Substitutions at a basic, helical face of a ROS/MUCR transcriptional regulator

The target is a ROS/MUCR transcriptional regulator protein from *Mesorhizobium*, a member of a family of bacterial DNA-binding regulators; the sequence shown may be only one domain of it. The site poses a mixed chemical problem. Its helices expose a greasy strip of leucine, isoleucine and alanine, but arginines, lysines, histidines and aromatic rings surround that strip. A binder must therefore bury hydrophobic surface while offering polar or acidic partners to the groups around it.

Target sequence: MNPKRSVQNDHIICLEDGKKFKSLKRHLTTHHGLTPDAYRAKWKLSFDYPMVAPAYAAARSTLAKKIGLGRKAEAPKPVKSGRRKAA

The binder is a 90-residue minibinder. Every structure and every outcome described here is computed; none has been measured in the laboratory.

Starting binder sequence: SYEARRMIKKLKKMSDDERGKALLEFIMDLLKRGFSRLDIIKILIEIAKAFPDDEDLVYMLLDFAEILAGRDYELVRDENGNLIVVRKNQ

Modelled complex:
Amino acid sequence: MNPKRSVQNDHIICLEDGKKFKSLKRHLTTHHGLTPDAYRAKWKLSFDYPMVAPAYAAARSTLAKKIGLGRKAEAPKPVKSGRRKAA
Amino acid sequence: SYEARRMIKKLKKMSDDERGKALLEFIMDLLKRGFSRLDIIKILIEIAKAFPDDEDLVYMLLDFAEILAGRDYELVRDENGNLIVVRKNQ
Repeated sequence: MNPKRSVQNDHIICLEDGKKFKSLKRHLTTHHGLTPDAYRAKWKLSFDYPMVAPAYAAARSTLAKKIGLGRKAEAPKPVKSGRRKAA
Repeated sequence: SYEARRMIKKLKKMSDDERGKALLEFIMDLLKRGFSRLDIIKILIEIAKAFPDDEDLVYMLLDFAEILAGRDYELVRDENGNLIVVRKNQ
């Protein structure tokens, strides 16, 4: 399969088995024993070949920004939530 | 959990293309309602267990959970293969 055609806006096709995923990393590790770098090397893909479909990457970025902003505003500290198992 | 069961029902009704946005909105709503990142990670894991044969959905759920975990938590598999969340570095 042409590697450029494996990346679509809403999915990436795994070149090992033809299955569609929004994110490849876990699939490659779990079912093929490949790191992203090893996968890119095996298929002669660019170093920046995406592991996440573009549209899904946008959703992940939104959450990461939300969490990163909250974490920066909140000084690093141990989790000391008042929520405990006993109640 | 109640939140997980509600989202499971919604995910079963929606098309594959809608699930990423829906999960983002679900997580954002839980954060607004005061759920901790740890609580939401556990909810996402519970949802993933409800779709054992939907590899793409499971991995999407785990990706969001990993983002929530940041540097404070880690998703690992125990000796039985069960996905759990643990606190990183004390």

In the starting model, two binder helices carry most of the interface. On helix 2, Leu24, Ile27 and Leu31 pack along target residues Ala59, Thr62, Leu63 and Ile67, while Asp16 pairs with target Lys22. On helix 4, Glu55 and Tyr59 meet target Phe21, His27 and His31, Asp56 engages target Lys22, Asp63 pairs with target Arg26 and Arg60, and Phe64 packs among target Tyr56, Ala59, Arg60 and Leu63. Each round below makes one substitution in the best design so far, the parent.

1. Binder Leu62 to Phe likely favors complex formation, a plain predicted gain, and the substituted design becomes the parent. Leu62, on helix 4, packs on target Arg26, and its backbone hydrogen-bonds to the same residue. Phe62 keeps only slight contact there. Nearby, binder Asp63 gains a hydrogen bond to target Tyr56 but loses one to target Ser23, and binder Asp17 gains one to target His11. The direct contacts at position 62 do not explain the gain; these neighboring shifts may contribute.

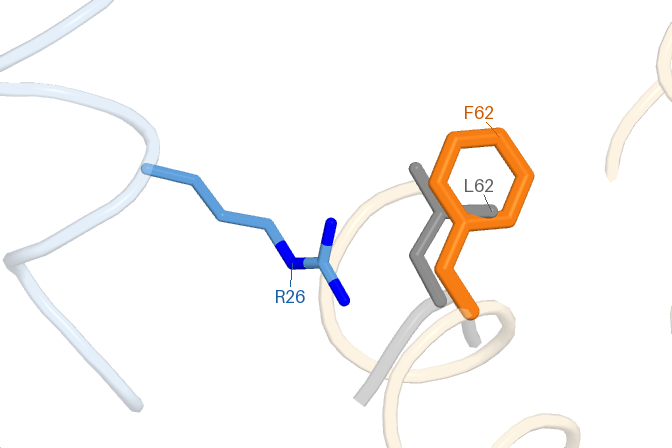
Close-up of binder Leu62 to Phe, with the old side chain in gray, the new one in orange and target Arg26 in blue. Here and below, any dashes link polar atoms that lie close in one sampled model; the text follows the consensus of the predictions, so the two can differ.

2. Following binder Leu83 to Val, the complex with the target is predicted to be less stable, by a plain margin, and the parent stands. Position 83 lies on the binder's second strand and has no lasting target contact with either side chain. Elsewhere, Asp16 gains a salt bridge with target Lys22, while Asp17 loses its hydrogen bond to target His11 and Glu55 and Asp63 lose packing on target His27 and Tyr56. How a remote substitution would cause these changes is not evident from the contacts.

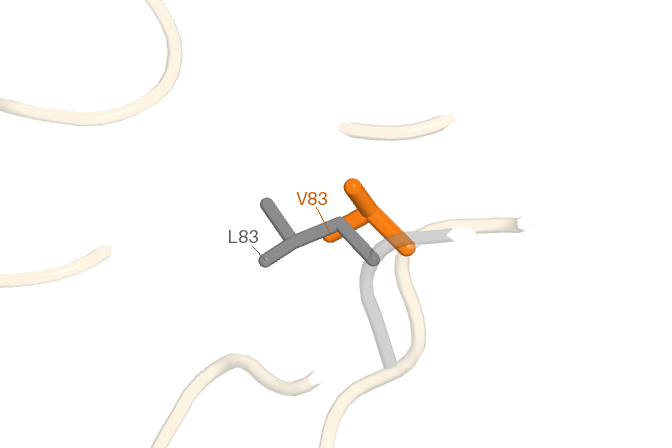
Close-up of binder Leu83 to Val, where no target residue is close enough to be drawn.

3. Substitution of binder Asp56 by Val; predicted standing against the parent: underperforms it by a wide margin. The parent is retained. On helix 4, the Asp56 side chain hydrogen-bonds to the backbone of target Lys22, forms a salt bridge with that lysine and packs on target Phe21. Val56 keeps only the packing on Phe21. Binder Asp17 picks up a salt bridge with Lys22, which evidently does not compensate in the prediction. The likely reason is that valine has neither the charge nor the polarity to replace the lost interactions.

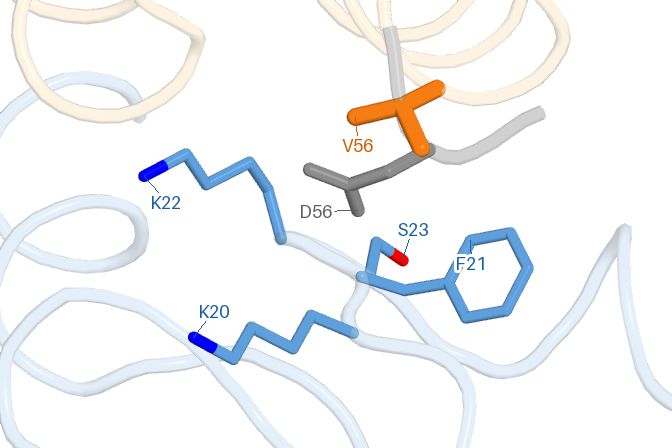
Close-up of binder Asp56 to Val, with target Lys20, Phe21, Lys22 and Ser23.

4. Once binder Asp63 to Trp is in the sequence, affinity is predicted to be far lower, so the parent is unchanged. Asp63, on helix 4, forms salt bridges with target Arg26 and Arg60 and both hydrogen-bonds to and packs on target Tyr56. With Trp63 the model no longer places the complex reliably, so its new contacts cannot be interpreted. A plausible cause is the replacement of a small acid by a bulky, uncharged ring beside two arginines.

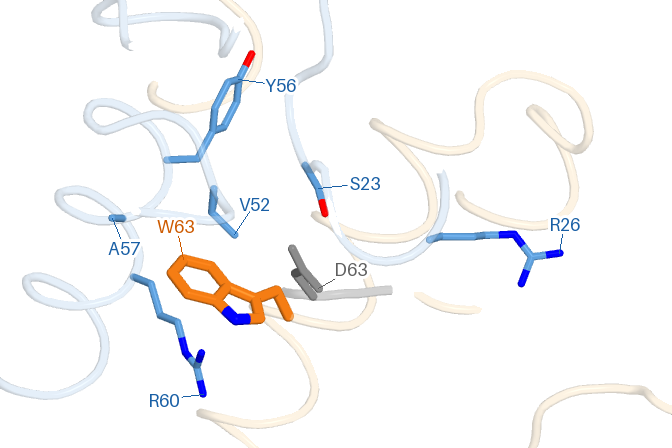
Close-up of binder Asp63 to Trp, with target Ser23, Arg26, Val52, Tyr56, Ala57 and Arg60.

5. Binder Phe64 to Val likely disfavors complex formation, a plain predicted loss, and the substitution is not kept. Phe64, on helix 4, packs on target Tyr56, Ala59, Arg60 and Leu63; Val64 retains only a marginal contact with Leu63. Binder Tyr59 gains packing on target Phe21, but Asp63 loses its salt bridge with target Arg26, and contacts from Asp17 and Glu55 also disappear. Valine is probably too small to fill the space that the phenyl ring occupies.

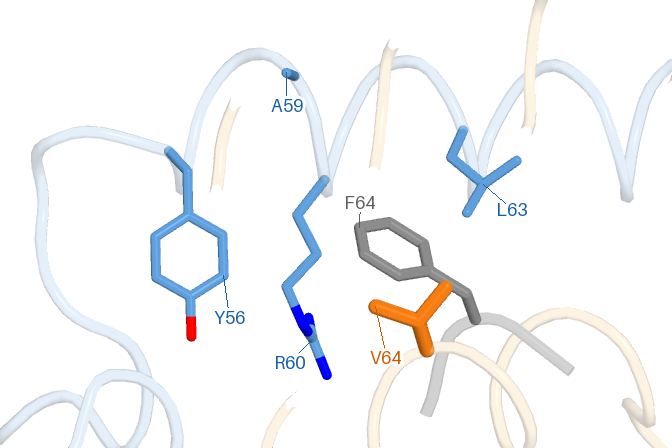
Close-up of binder Phe64 to Val, with target Tyr56, Ala59, Arg60 and Leu63.

6. Following binder Asp72 to Lys, the complex with the target is predicted to be less stable, again plainly so, and the parent stays in place. Asp72 sits in a loop at the edge of the interface, where it makes only light contact with target Arg71. Lys72 makes no lasting contact. Exchanging a negative for a positive charge near an arginine may account for the loss, although the original contact is weak.

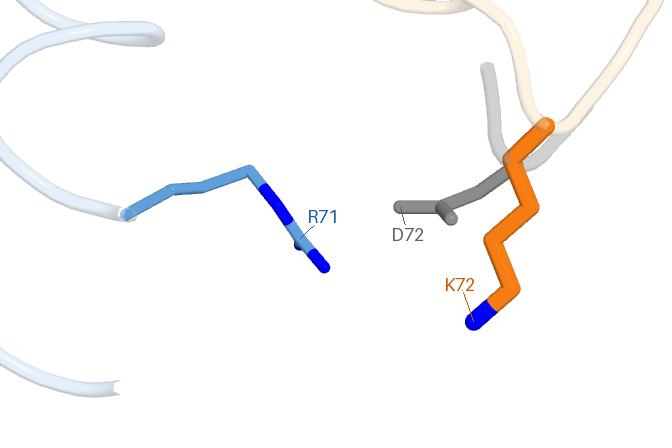
Close-up of binder Asp72 to Lys, with target Arg71.

7. Substitution of binder Glu55 by Tyr; predicted standing against the parent: underperforms it, by a plain margin. The parent carries on. Glu55, on helix 4, hydrogen-bonds to target His27 and His31 and packs on both, as well as on target Phe21. Tyr55 packs on His31 alone. Binder Tyr59 takes up a hydrogen bond to His31, a partial replacement at best. The loss is consistent with the two histidines preferring an acidic partner here to another aromatic ring.

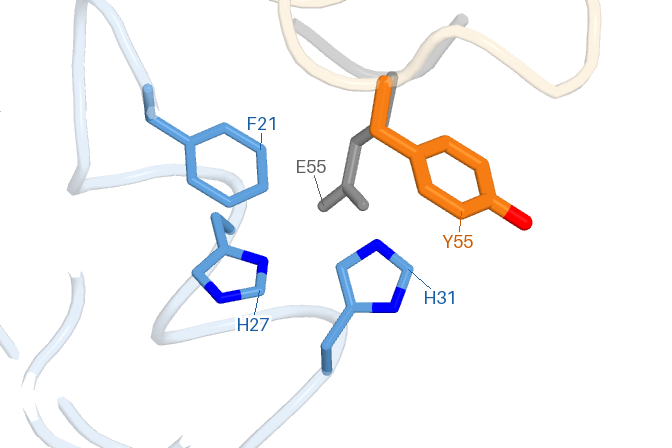
Close-up of binder Glu55 to Tyr, with target Phe21, His27 and His31.

8. Once binder Met60 to Gln is in the sequence, affinity is predicted to be higher, a plain gain, and this design becomes the new parent. Met60, on helix 4, packs on target Lys22 and Tyr56, and Gln60 packs on the same two residues. Binder Asp56 loses its salt bridge with Lys22 but keeps its hydrogen bond to that residue's backbone. Since the direct contacts are alike, they do not account for the gain; a polar side chain may simply suit these partly polar neighbors better.

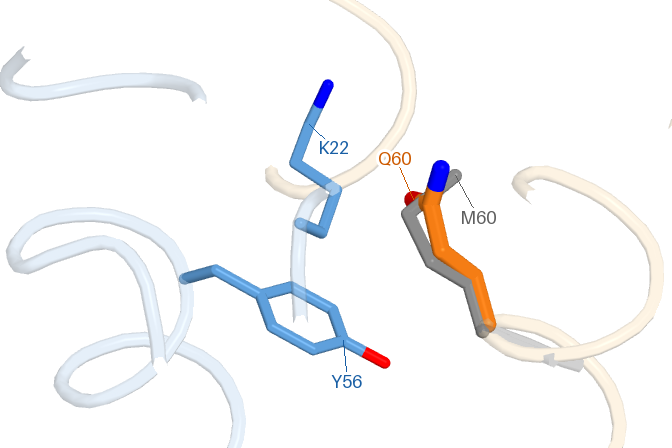
Close-up of binder Met60 to Gln, with target Lys22 and Tyr56.

9. Binder Phe62 to Ile likely favors complex formation, a further plain gain in the prediction, and the parent now carries Gln60 and Ile62. Phe62 only grazes target Arg26, whereas Ile62 packs on it. That contact is not a sufficient explanation, because the original Leu62 also packed on Arg26 and ranked below Phe62. What the three side chains share is hydrophobic character; the reason for their order remains open.

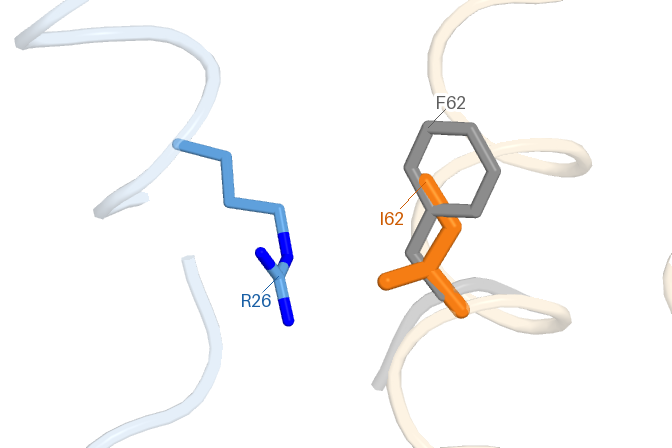
Close-up of binder Phe62 to Ile, with target Arg26.

10. Following binder Lys88 to Glu, the complex with the target is predicted to be about equally stable, and the parent is kept. Position 88 is in a loop near the binder's C-terminus, and neither the lysine nor the glutamate holds a steady target contact. Reversing the charge there has little to act on, which fits the neutral result.

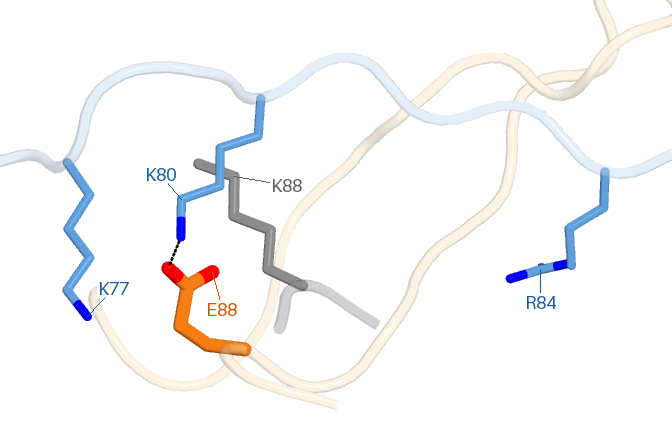
Close-up of binder Lys88 to Glu, with target Lys77, Lys80 and Arg84.

11. Substitution of binder Gly20 by Ala; predicted standing against the parent: roughly matches it. The parent remains. Gly20, on helix 2, lies lightly against target Lys22, Tyr56 and Ala59, and Ala20 adds packing on Tyr56. At the same time, the salt bridge with target Lys22 passes from binder Asp17 to binder Asp56. The added methyl group is tolerated, and the exchange of one acidic partner for another may leave the balance nearly even.

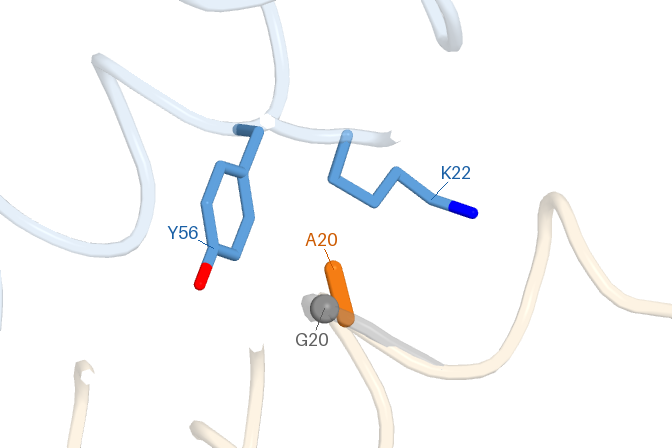
Close-up of binder Gly20 to Ala, with target Lys22 and Tyr56.

12. Once binder Asp56 to Leu is in the sequence, affinity is predicted to be far lower, and the parent is not replaced. In this parent, the Asp56 side chain hydrogen-bonds to the backbone of target Lys22 and packs on target Phe21. Leu56 packs on target Lys20 and Phe21, but the hydrogen bond is gone, as are nearby contacts from binder Asp16 and Asp17. As with Val56, extra or retained hydrophobic contact does not appear to make up for the missing polar group.

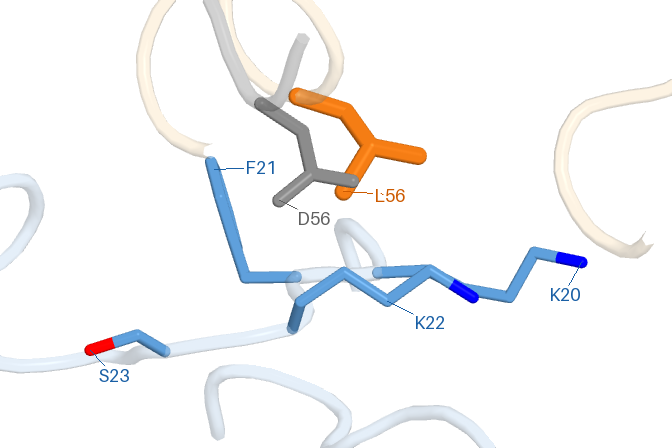
Close-up of binder Asp56 to Leu, with target Lys20, Phe21, Lys22 and Ser23.

13. Binder Asp16 to Ser likely leaves complex formation more or less unaffected, and the parent stands. Asp16 is near the start of helix 2, and its backbone hydrogen-bonds to target Lys22. Ser16 makes the same backbone hydrogen bond. Because the side chain is not responsible for that contact, its replacement would be expected to matter little.

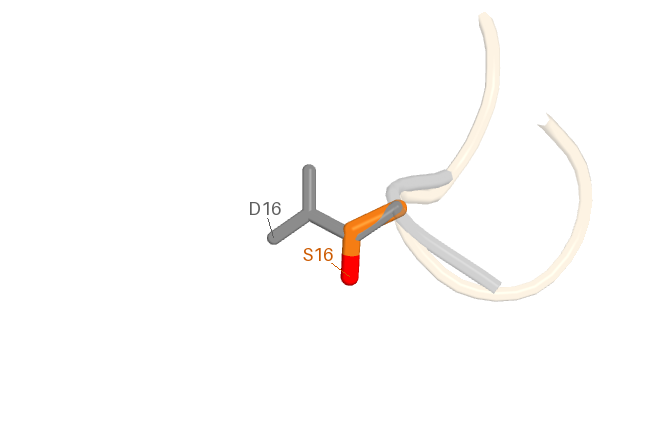
Close-up of binder Asp16 to Ser, where no target residue is close enough to be drawn.

14. Following binder Glu79 to Lys, the complex with the target is predicted to be about equally stable, with no change of parent. Glu79 belongs to a loop away from the interface and has no steady target contact; nor does Lys79. The neutral outcome is consistent with that distance.

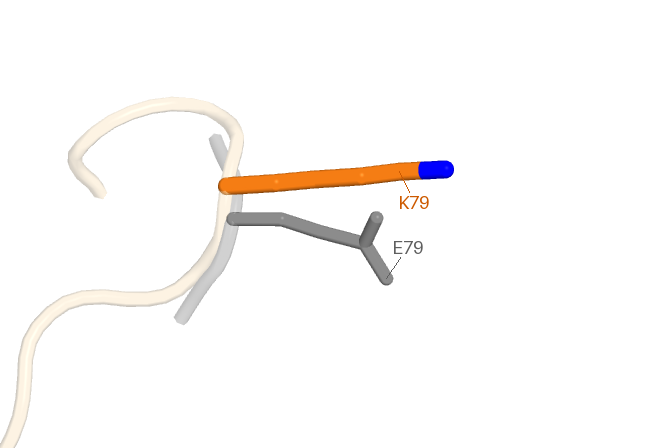
Close-up of binder Glu79 to Lys, where no target residue is close enough to be drawn.

15. Substitution of binder Arg37 by Ser; predicted standing against the parent: about level with it. The parent is left as it was. Arg37, on helix 3, packs on target Ile67, while the shorter Ser37 hardly reaches it. Binder Arg71 gains packing on target Pro76, which may offset the loss. The Arg37 contact seems dispensable in the prediction.

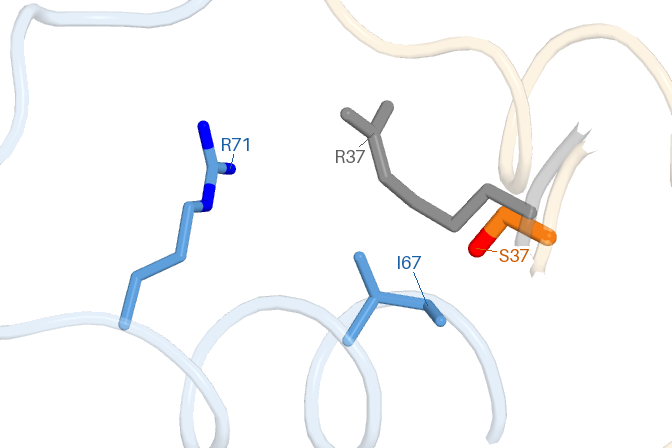
Close-up of binder Arg37 to Ser, with target Ile67 and Arg71.

16. Once binder Asp16 to Met is in the sequence, affinity is predicted to be nearly unchanged, and the parent is retained. Met16 keeps the backbone hydrogen bond to target Lys22 and adds packing on target His11, Lys20, Phe21 and Lys22. Binder Asp17, however, loses its salt bridge with Lys22. The new hydrophobic contact and the lost charge pairing may roughly cancel.

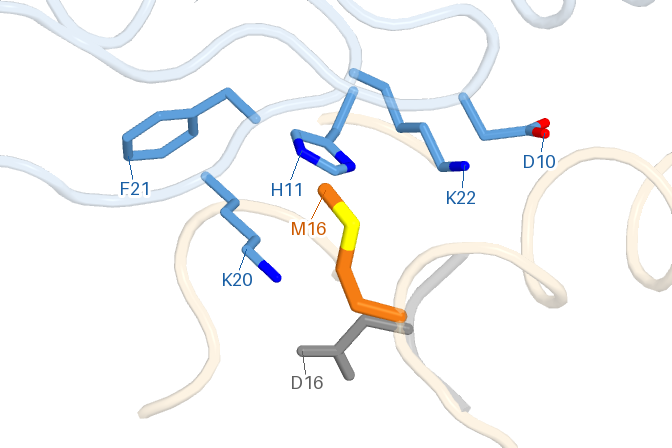
Close-up of binder Asp16 to Met, with target Asp10, His11, Lys20, Phe21 and Lys22.

The best design overall is the parent of round 16, which differs from the starting binder by Met60 to Gln and Leu62 to Ile. It is predicted to be a large improvement on the start, and its modelled interface is confident.

Final binder sequence: SYEARRMIKKLKKMSDDERGKALLEFIMDLLKRGFSRLDIIKILIEIAKAFPDDEDLVYQLIDFAEILAGRDYELVRDENGNLIVVRKNQ

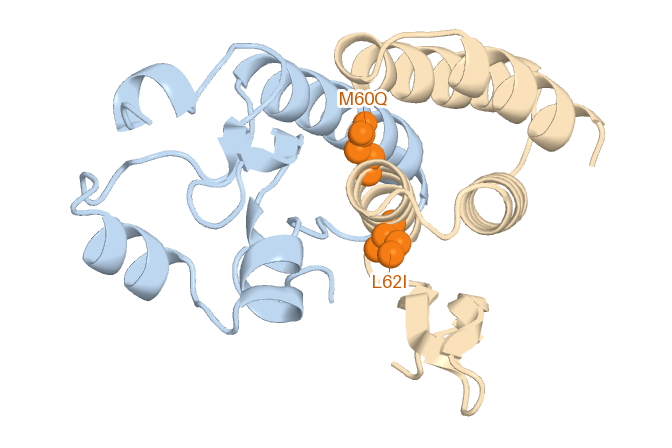
The whole final complex, with the target in pale blue, the binder in pale orange and the side chains that differ from the start as orange spheres.

Taken together, the predictions favor a binder that places acids precisely on helix 4. Position 56 calls for a side chain that can hydrogen-bond to the backbone of target Lys22; aspartate does so, and both hydrophobic replacements carry a large predicted cost. Position 63 favors a small acid facing target Arg26 and Arg60, and a bulky aromatic is best avoided. At position 55, glutamate serves target His27 and His31 better than tyrosine does.

The greasy part of the site needs volume. Phenylalanine at position 64 is favored over valine against target Tyr56, Ala59, Arg60 and Leu63. Leu24, Ile27 and Leu31 on helix 2 appear to fill a similar role along target Leu63 and Ile67, though this rests on their contacts alone, since none was varied. Position 62 favors a hydrophobic side chain among those tried, with isoleucine ahead of phenylalanine and phenylalanine ahead of leucine, for reasons the contacts leave unsettled. Position 60 favors polar glutamine over methionine beside target Lys22 and Tyr56.

Other positions are more permissive. Position 16 accepts aspartate, serine or methionine, probably because its backbone makes the shared contact, and positions 20, 37, 79 and 88 tolerate the single changes tried. Distance from the target is no guarantee of freedom, however: Leu83 to Val is predicted to be harmful without touching the target. Near target Arg71, a lysine at position 72 is also better avoided.